Mutations in a nanobody designed against a Methanoculleus UPF0033 domain-containing protein

Target, the UPF0033 domain-containing protein from Methanoculleus (possibly a single domain of it): MYADLTADCIGACEAPMLIVKEMFGRLKKGQVLQVETDKPGVVQDVTSWAESQGFSIEEQLKNAGVTTLYIRKTAEWSEEQEKTVQTAEQRR

Starting nanobody binder, numbered sequentially along the chain: QVQLQESGGGLVQAGGSLRLSCVASGRTSDIFVMVWFRQAPGKERKFVAAIAELGTGEAESVKGRFTISRDNAKNTVHLQMNSLKPEDTAVYYCHSRDLYSSKHYWGKGTQVTVSS

Here is the predicted structure of the unmutated complex.
């Protein structure tokens, strides 16, 4: 499947949600982020986040221990909206 | 095409503070995240802290003691290290990623030594 950006989180990928969210925020509505990871925890976190925001997981593939997710930006979302939420959470 | 240069390392007593800097130069327009890693002798390289437009992240072992910040006017990232412990002794590396090409850039590292 085609993707506009790719978040490579295979191997030594630390702070994966920051990387995924940062790249996703740079997409226009309707564009797709490909996420590649060998970490089940990353798959779970990315999936939960996308569902909570109303984004479509268009495809999920697994090959040789690497999971590939295709996430479409189906709703308005921006780095400014995420910064506001993230700051409020950190203040708690 | 991106060069990363660390500075600010040195020898400090336990409980002390240091401030590391990483200056990015070259074609930095597509760099979207700046990361500090550290590596102690005989150990694997470990994540310390990261900063991007959306915010920051820190390893649990340094949370509350280290603060990462960015000066966009100078393409410079800082790591303020407080309440230093001997366990923080390591070479600290600056690292970044290119948004489109998936290229990774590494600095040469700066030594931090925390004595008892």
């Amino acid at each position: 499947m085609y993707a506009d950006l790719t978040a490579d989180c295979i191997g030594a990928c630390e702070a994966p949600m920051l990387i995924v969210k940062e790249m996703f925020g740079r997409l226009k509505k309707g564009q797709v982020l490909q996420v590649e990871t060998d970490k089940p925890g990353v798959v779970q976190d990315v999936t939960s986040w996308a569902e909570s925001q109303g984004f479509s997981i268009e495809e999920q593939l697994k090959n040789a221990g690497v999971t590939t997710l295709y996430i479409r930006k189906t709703a308005e979302w921006s780095e400014e909206q995420e910064k506001t939420v993230q700051t409020a959470e950190q203040r708690r | 095409q991106v060069q990363l240069q660390e500075s600010g390392g040195g020898l400090v007593q336990a409980g002390g503070s240091l401030r590391l800097s990483c200056v990015a130069s070259g074609r930095t327009s597509d760099i979207f995240v700046m990361v500090w890693f550290r590596q102690a002798p005989g150990k694997e390289r470990k994540f310390v802290a990261a900063i991007a437009e959306l915010g920051t992240g820190e390893a649990e072992s340094v949370k509350g003691r280290f603060t990462i910040s960015r000066d966009n006017a100078k393409n410079t990232v800082h790591l303020q290290m407080n309440s230093l412990k001997p366990e923080d002794t390591a070479v600290y590396y600056c690292h970044s990623r290119d948004l489109y090409s998936s290229k990774h850039y590494w600095g040469k590292g700066t030594q931090v030594t925390v004595s008892s």

All structures and effects below were predicted rather than measured, and may not reflect real binding.

(1) The predicted effect of p.Leu99Ile with p.Tyr100Arg on binding was detrimental relative to the template, the best design at each stage and here the starting nanobody. In the binder's CDR3, Leu99 had packed against target Leu5, Met23 and Arg26, and Tyr100 against target Leu5. The variant had no reliable binding pose. Branching closer to the backbone at position 99 may have spoiled the fit, but the two mutations were not separated.

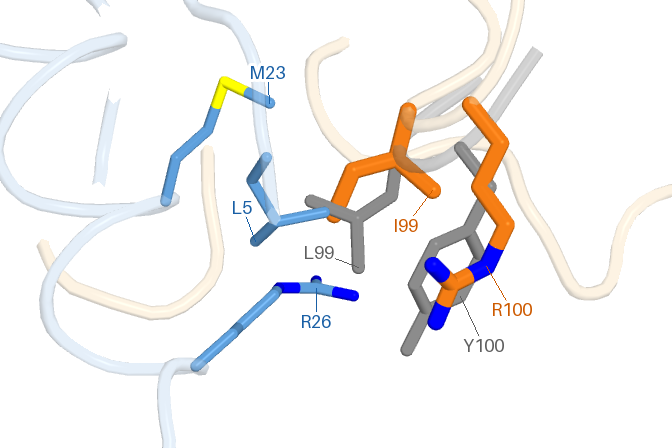
Mutations p.Leu99Ile and p.Tyr100Arg near target Leu5, Met23 and Arg26, with old side chains in gray, new ones in orange and target residues in blue. Each close-up shows one of several predicted models, with close polar atoms joined by dashes; some don't hold up in repeat predictions, and the text doesn't count them.

(2) The CDR2 mutation p.Thr56Tyr yielded a binder predicted to grip the target about as firmly as the template. Binder Thr56 had only grazed target Gln86, and the tyrosine only grazed target Leu18. The larger ring apparently found little surface to cover, and the template was unchanged.

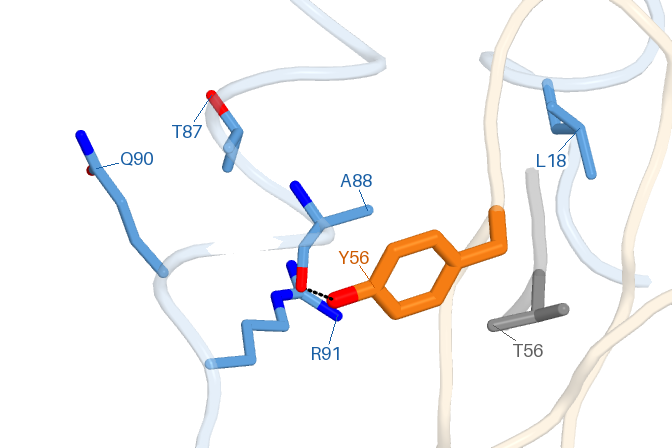
Mutation p.Thr56Tyr with target Leu18, Thr87, Ala88, Gln90 and Arg91.

(3) Under p.Leu54His with p.Thr56Tyr, the modelled interface became stronger. In CDR2, binder Leu54 had packed against target Lys21, Glu22, Glu79 and Glu82. His54 preserved the backbone hydrogen bond to target Glu22, packed against Glu22 and Glu79, and added hydrogen bonds to both. Binder Glu53 exchanged its backbone hydrogen bond to target Glu22 for a salt bridge with target Arg26. Since Tyr56 had been neutral alone and still only brushed target Leu18, the gain probably came from histidine, whose ring can donate hydrogen bonds to carboxylates. This variant became the template.

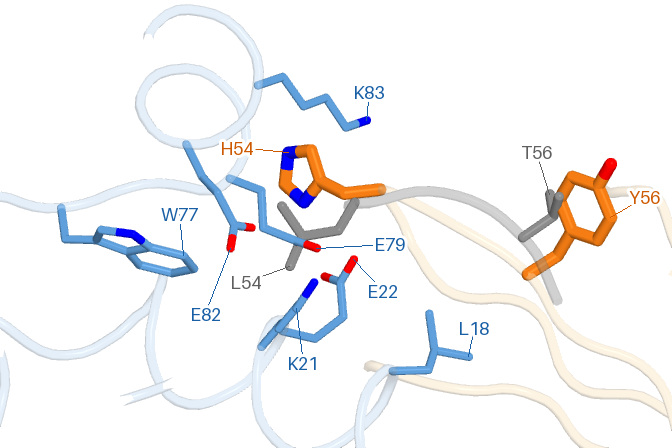
Mutations p.Leu54His and p.Thr56Tyr with target Leu18, Lys21, Glu22, Glu79 and Glu82.

(4) For the binder carrying p.Ala52Leu and p.Tyr100Trp, predicted association was strongly disfavored relative to the template. Binder Ala52 in CDR2 had rested against the target helix at Leu18 and Glu22, and binder Tyr100 against target Leu5. Both replacements added bulk, and no dependable pose emerged. Crowding against the helix was a plausible but unconfirmed cause, and neither mutation was kept.

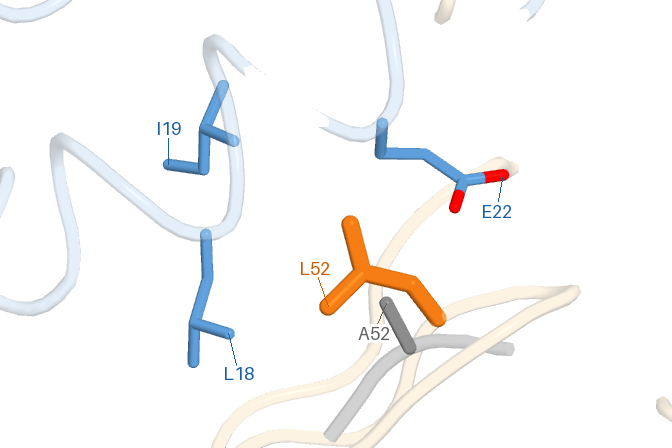
Mutation p.Ala52Leu with target Leu18, Ile19 and Glu22.

(5) The computed effect of p.Tyr56Lys with p.Arg97Tyr was highly detrimental. Binder Tyr56 had been peripheral, whereas Arg97 in CDR3 had hydrogen-bonded to the backbone of target Asp8, in a strand. The variant could not be placed with confidence. Loss of arginine's long, flexible hydrogen-bond donor seemed the likelier cause, although the lysine could have contributed. The template stood.

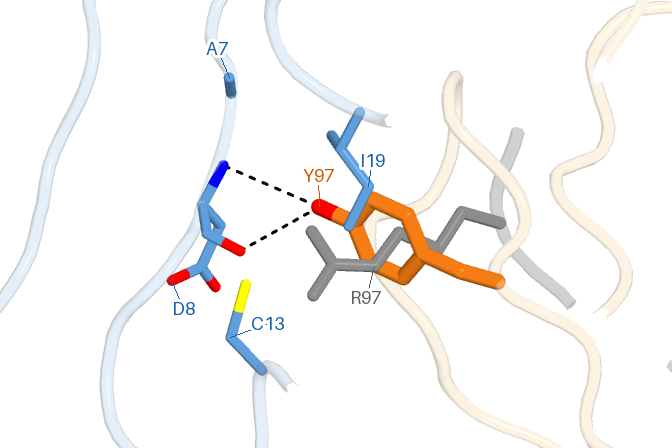
Mutation p.Arg97Tyr with target Ala7, Asp8, Cys13 and Ile19.

(6) Combining p.Arg97Tyr with p.Tyr100Gly yielded a binder predicted to grip the target far less firmly than the template. The mutations removed both the arginine that reached the target Asp8 backbone and the ring that lay on target Leu5. No convincing pose remained, perhaps because CDR3 had lost its hold on the target's strand residues. The variant was discarded.

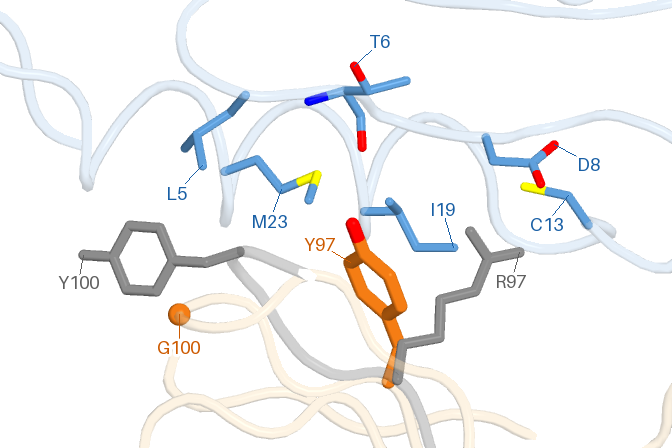
Mutations p.Arg97Tyr and p.Tyr100Gly, laid onto the earlier design's pose, with target Leu5, Thr6, Asp8 and Ile19.

(7) Under p.His54Leu with p.Arg97Gln, the predicted interface became weaker, and the template was retained. Leucine could not supply the side-chain hydrogen bonds of binder His54 to target Glu22 and Glu79, while glutamine was shorter than Arg97 and uncharged. The pose became uncertain. Because variant 2 had held a pose with Leu54, that uncertainty pointed to the change at position 97.

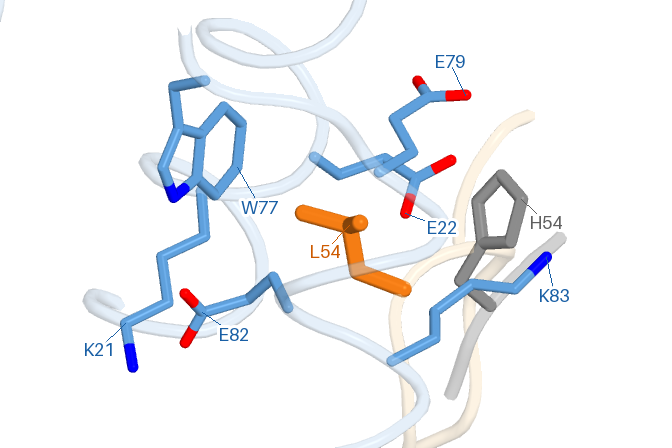
Mutation p.His54Leu with target Lys21, Glu22, Trp77, Glu79 and Glu82.

(8) With p.Phe32Gln and p.Ala50Val, modelled association was far less favorable than for the template. Binder Phe32 in CDR1 had covered target Ile19, Glu22 and Met23, while Ala50 in CDR2 had lightly touched target Ala15 and Leu18. No trustworthy pose was found. A polar amide may have suited the partly hydrophobic helix face poorly, or valine may have lacked room. Neither was carried forward.

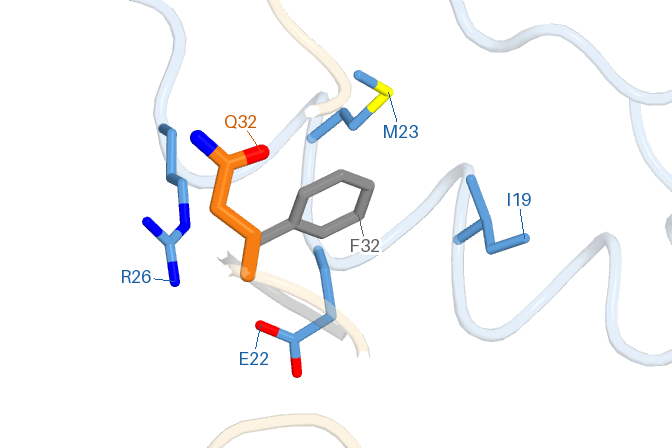
Mutation p.Phe32Gln, laid onto the earlier design's pose, with target Ile19, Glu22, Met23 and Arg26.

(9) The expected effect of p.Leu99Asn with p.Tyr100His on binding was severely detrimental, and the pair was dropped. Both mutations put more polar side chains where the binder had packed against target Leu5 and, at position 99, also Met23 and Arg26. The binding position was left unresolved. Asparagine resembles leucine in shape, so a poorer hydrophobic match was one possible explanation.

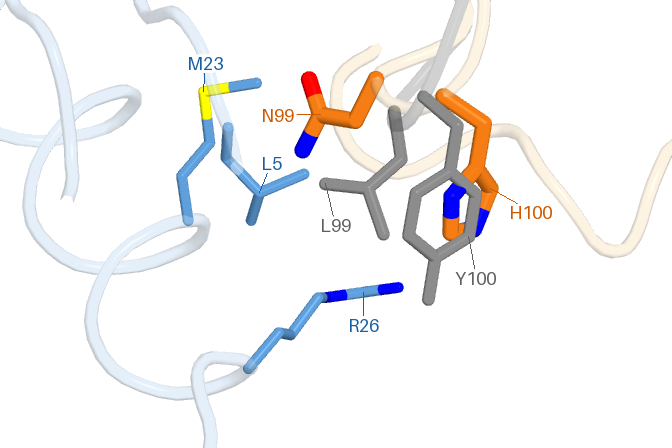
Mutations p.Leu99Asn and p.Tyr100His, laid onto the earlier design's pose, with target Leu5, Met23 and Arg26.

(10) The CDR3 mutation p.Lys103Arg yielded a binder expected to hold the target about as firmly as the template. Neither side chain made a persistent contact with the target, and the positive charge was conserved, which probably explained the indifference. Binder Lys103 was retained.

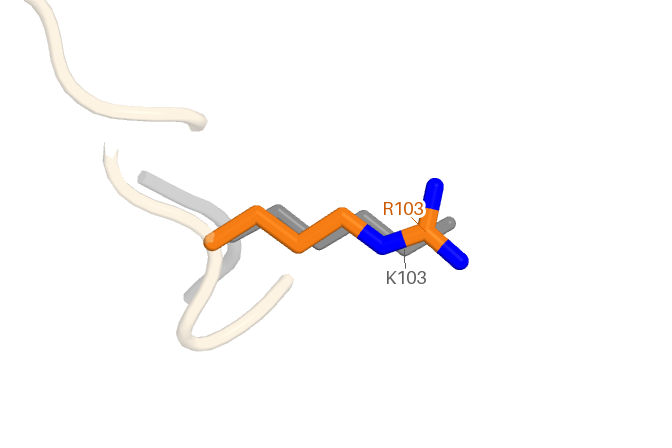
Mutation p.Lys103Arg, with no target residue close enough to be drawn.

(11) Under p.Ala52Lys with p.Leu99Ile, the computed interface became much weaker, and no credible pose was obtained. A long, charged side chain replaced the binder's methyl group against target Leu18 and Glu22, and the leucine on target Leu5, Met23 and Arg26 was reshaped. Any attraction between lysine and target Glu22 apparently failed to compensate. The template was unchanged.

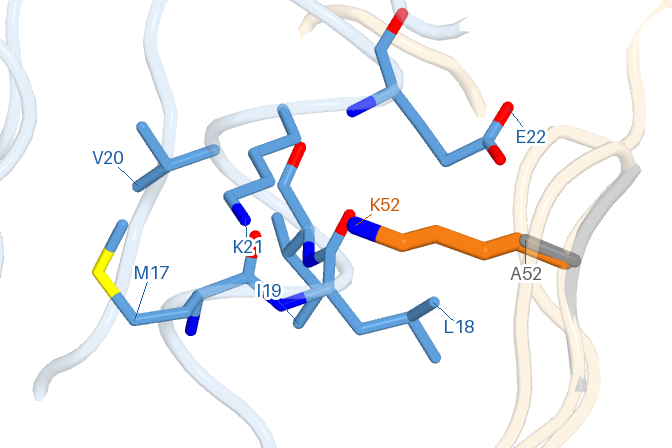
Mutation p.Ala52Lys, laid onto the earlier design's pose, with target Leu18, Ile19, Lys21 and Glu22.

(12) For the binder carrying p.Ala52Arg and p.His54Arg, predicted association was heavily disfavored relative to the template. The originals had fitted against target Leu18, Glu22 and Glu79, whereas the variant lacked a well-defined pose. Although arginine complements glutamate in charge, these side chains may have been too large to fit beside the helix. Both were rejected.

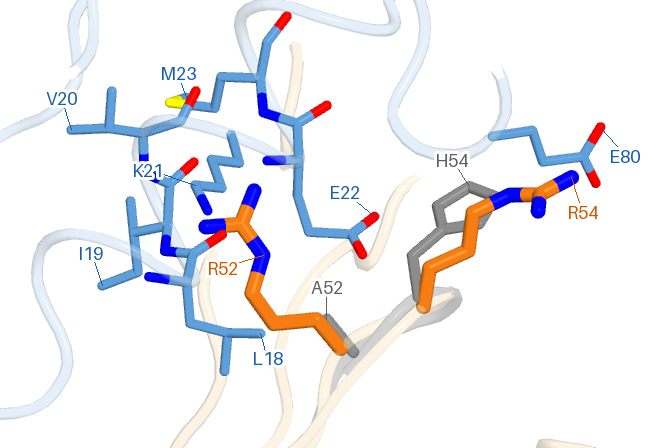
Mutations p.Ala52Arg and p.His54Arg, laid onto the earlier design's pose, with target Leu18, Ile19, Lys21, Glu22 and Glu80.

(13) The predicted effect of p.Arg97Trp was strongly detrimental. This mutation alone was enough to abolish a reliable pose, which isolated the importance of binder Arg97. The rigid indole presumably could not reproduce arginine's reach to the target Asp8 backbone, consistent with the earlier tyrosine and glutamine variants. The arginine was kept.

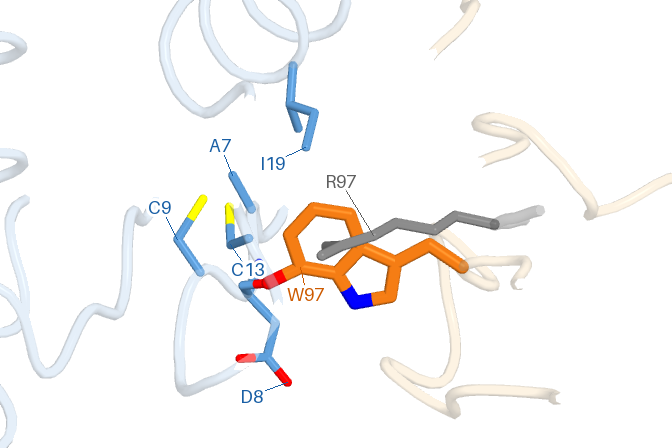
Mutation p.Arg97Trp with target Ala7, Asp8, Cys9, Cys13 and Ile19.

(14) Together, p.Arg97Tyr and p.Leu99Val yielded a binder modelled to grip the target much less firmly than the template. The side chain bonded to target Asp8 was again replaced, and the one spanning target Leu5, Met23 and Arg26 was shortened. The pose was indeterminate, as with every replacement of binder Arg97, so the valine's own effect could not be judged. Neither mutation was adopted.

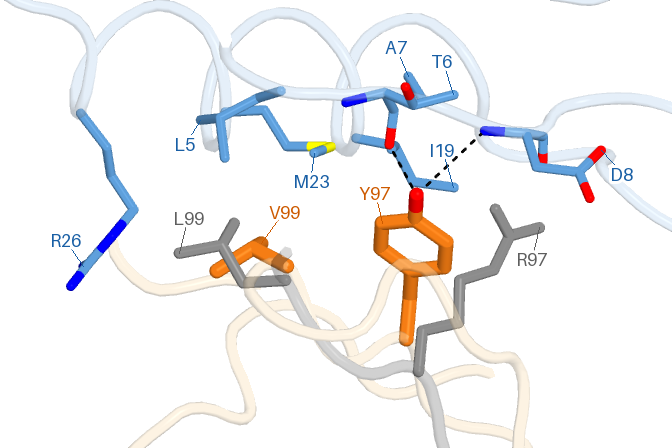
Mutations p.Arg97Tyr and p.Leu99Val with target Leu5, Asp8, Ile19, Met23 and Arg26.

(15) Under p.Gly57Lys with p.Tyr100Arg, the predicted interface became stronger. Binder Gly57 in CDR2 had made no lasting contact, whereas Lys57 reached a target loop, hydrogen-bonding to the Glu14 backbone and packing against Ala15. Binder Arg100 still lay on target Leu5, and binder Glu53 regained its backbone hydrogen bond to target Glu22. The new loop contacts offered a plausible explanation, though neither mutation was tested alone. The tolerance of Arg100 also cast suspicion on Ile99 in variant 1. This variant became the template.

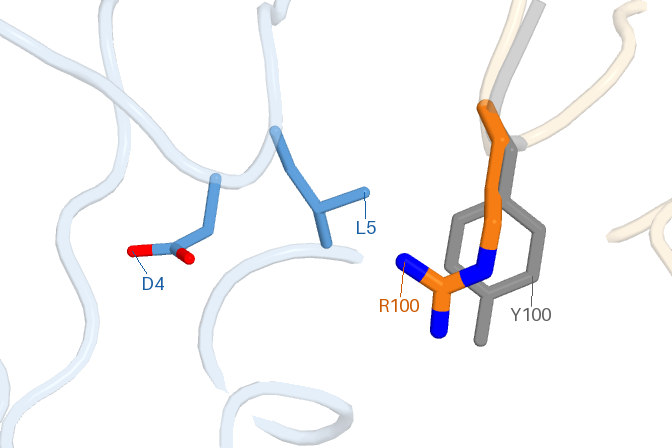
Mutation p.Tyr100Arg with target Asp4 and Leu5.

(16) For the binder carrying p.Phe32Tyr and p.Arg100Lys, computed association was disfavored relative to the template. Binder Tyr32 packed against target Ile19, Glu22 and Met23 as phenylalanine had, but Lys100 no longer engaged target Leu5, and binder His54 stopped packing against target Glu22. Lysine may have lacked the flat surface offered by arginine or tyrosine, although the added hydroxyl at position 32 could also have mattered. The template stood.

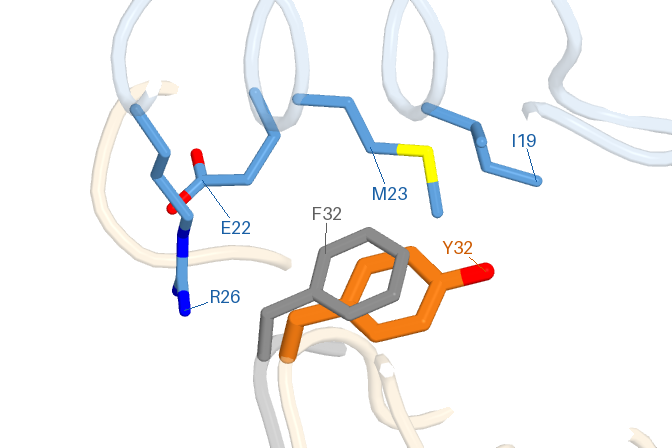
Mutation p.Phe32Tyr with target Ile19, Glu22, Met23 and Arg26.

(17) The modelled effect of p.Ile31Leu with p.Ala52Val was roughly neutral. Binder position 31 in CDR1 had no stable target contact before or after, and Val52 packed against target Leu18 and Glu22 like alanine. However, target Glu22 lost its packing with binder Phe32 and His54 and its backbone hydrogen bond with binder Glu53. Position 52 thus appeared to accept modest enlargement without benefit, and neither mutation was kept.

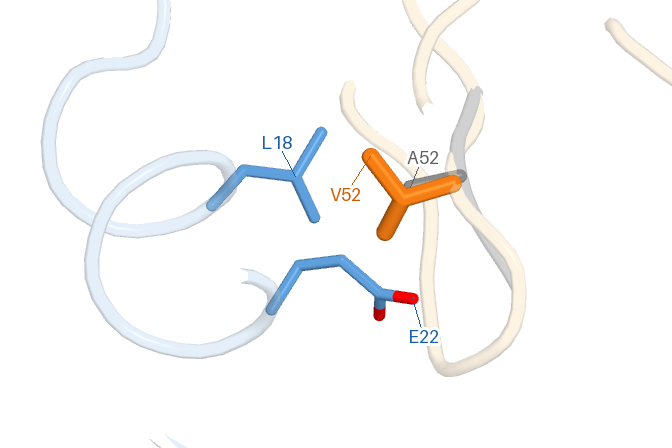
Mutation p.Ala52Val with target Leu18 and Glu22.

(18) Pairing p.Phe32Leu with p.Leu99Ala yielded a binder predicted to hold the target far less firmly than the template. Binder Leu32 maintained packing against target Ile19, Glu22 and Met23 and extended it to Arg26, but Ala99 only skimmed target Leu5, Met23 and Arg26. The lost hydrophobic packing at position 99 was the more evident cause, although it was not isolated. The variant was discarded.

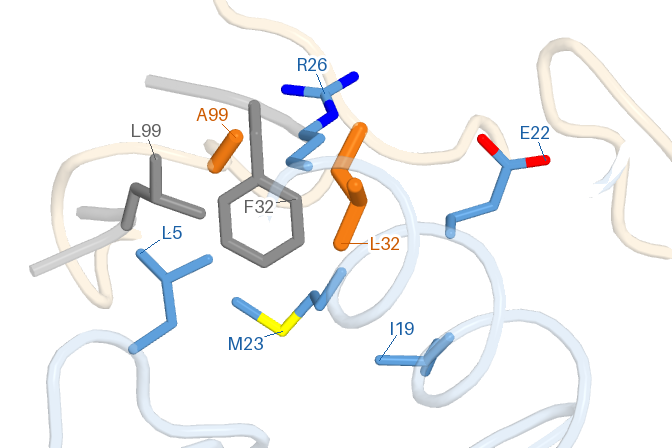
Mutations p.Phe32Leu and p.Leu99Ala with target Leu5, Ile19, Glu22, Met23 and Arg26.

(19) Under p.Val33Ile, the computed interface became stronger. Binder Val33 in CDR1 had scarcely reached target Leu18, whereas the longer isoleucine packed against target Ile19, and the pose shifted. Binder Asp30 gained a salt bridge and a backbone hydrogen bond to target Arg26, against which binder Ile31 now packed, while binder Phe32 left target Ile19, Glu22 and Met23. The gain probably reflected this reseating of CDR1 as well as the added hydrophobic contact. The mutation was retained.

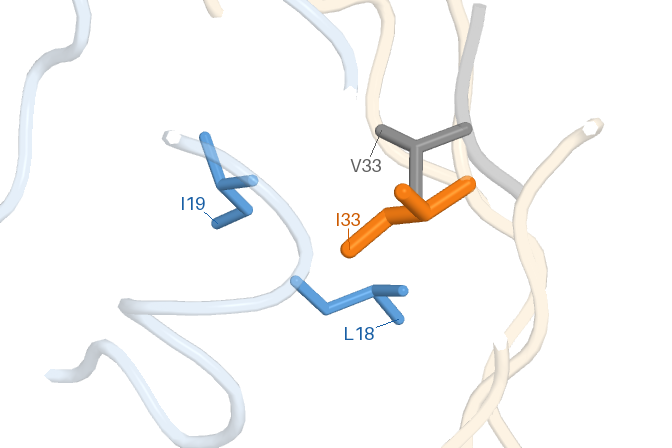
Mutation p.Val33Ile with target Leu18 and Ile19.

Variant 19 was the best design overall, carrying p.Val33Ile, p.Leu54His, p.Thr56Tyr, p.Gly57Lys and p.Tyr100Arg. Its predicted binding was far better than that of the starting nanobody, although confidence in the interface was only moderate.

Final sequence: QVQLQESGGGLVQAGGSLRLSCVASGRTSDIFIMVWFRQAPGKERKFVAAIAEHGYKEAESVKGRFTISRDNAKNTVHLQMNSLKPEDTAVYYCHSRDLRSSKHYWGKGTQVTVSS

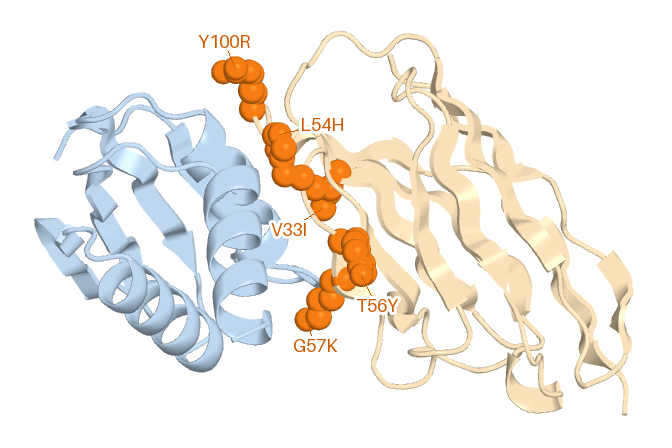
The final complex, with the target in pale blue, the binder in pale orange and side chains differing from the start as orange spheres.

The predictions favored a binder that combined hydrophobic packing on the target helix with polar contacts around it. In the final pose, binder Ile33 and Leu99 covered target Ile19, with Leu99 also on Met23, and the small Ala52 lay against target Leu18 and Glu22. Binder Arg97 supplied a long hydrogen-bond donor to the target Asp8 backbone, and His54 a compact polar ring that bonded to target Glu22 and packed against Glu79. The acidic Asp30 and nonpolar Ile31 of the binder engaged target Arg26. At the target loop, binder Lys57 packed against Ala15, and framework Phe37 and Phe47, which were never varied, against Glu14.

The predictions argued against replacing binder Arg97, placing anything larger than valine at position 52, or using shorter, polar or beta-branched residues at position 99, although the last two lessons rested on paired mutations. Variants replacing Phe32 also fared worse, but always carried a second mutation, and that residue left the helix in the final pose. Changes at the peripheral positions 56 and 103 offered no predicted gain alone. Like charges remained close between binder Glu53 and target Glu22, and between binder Arg100 and target Arg26, and whether relieving them would help was untested.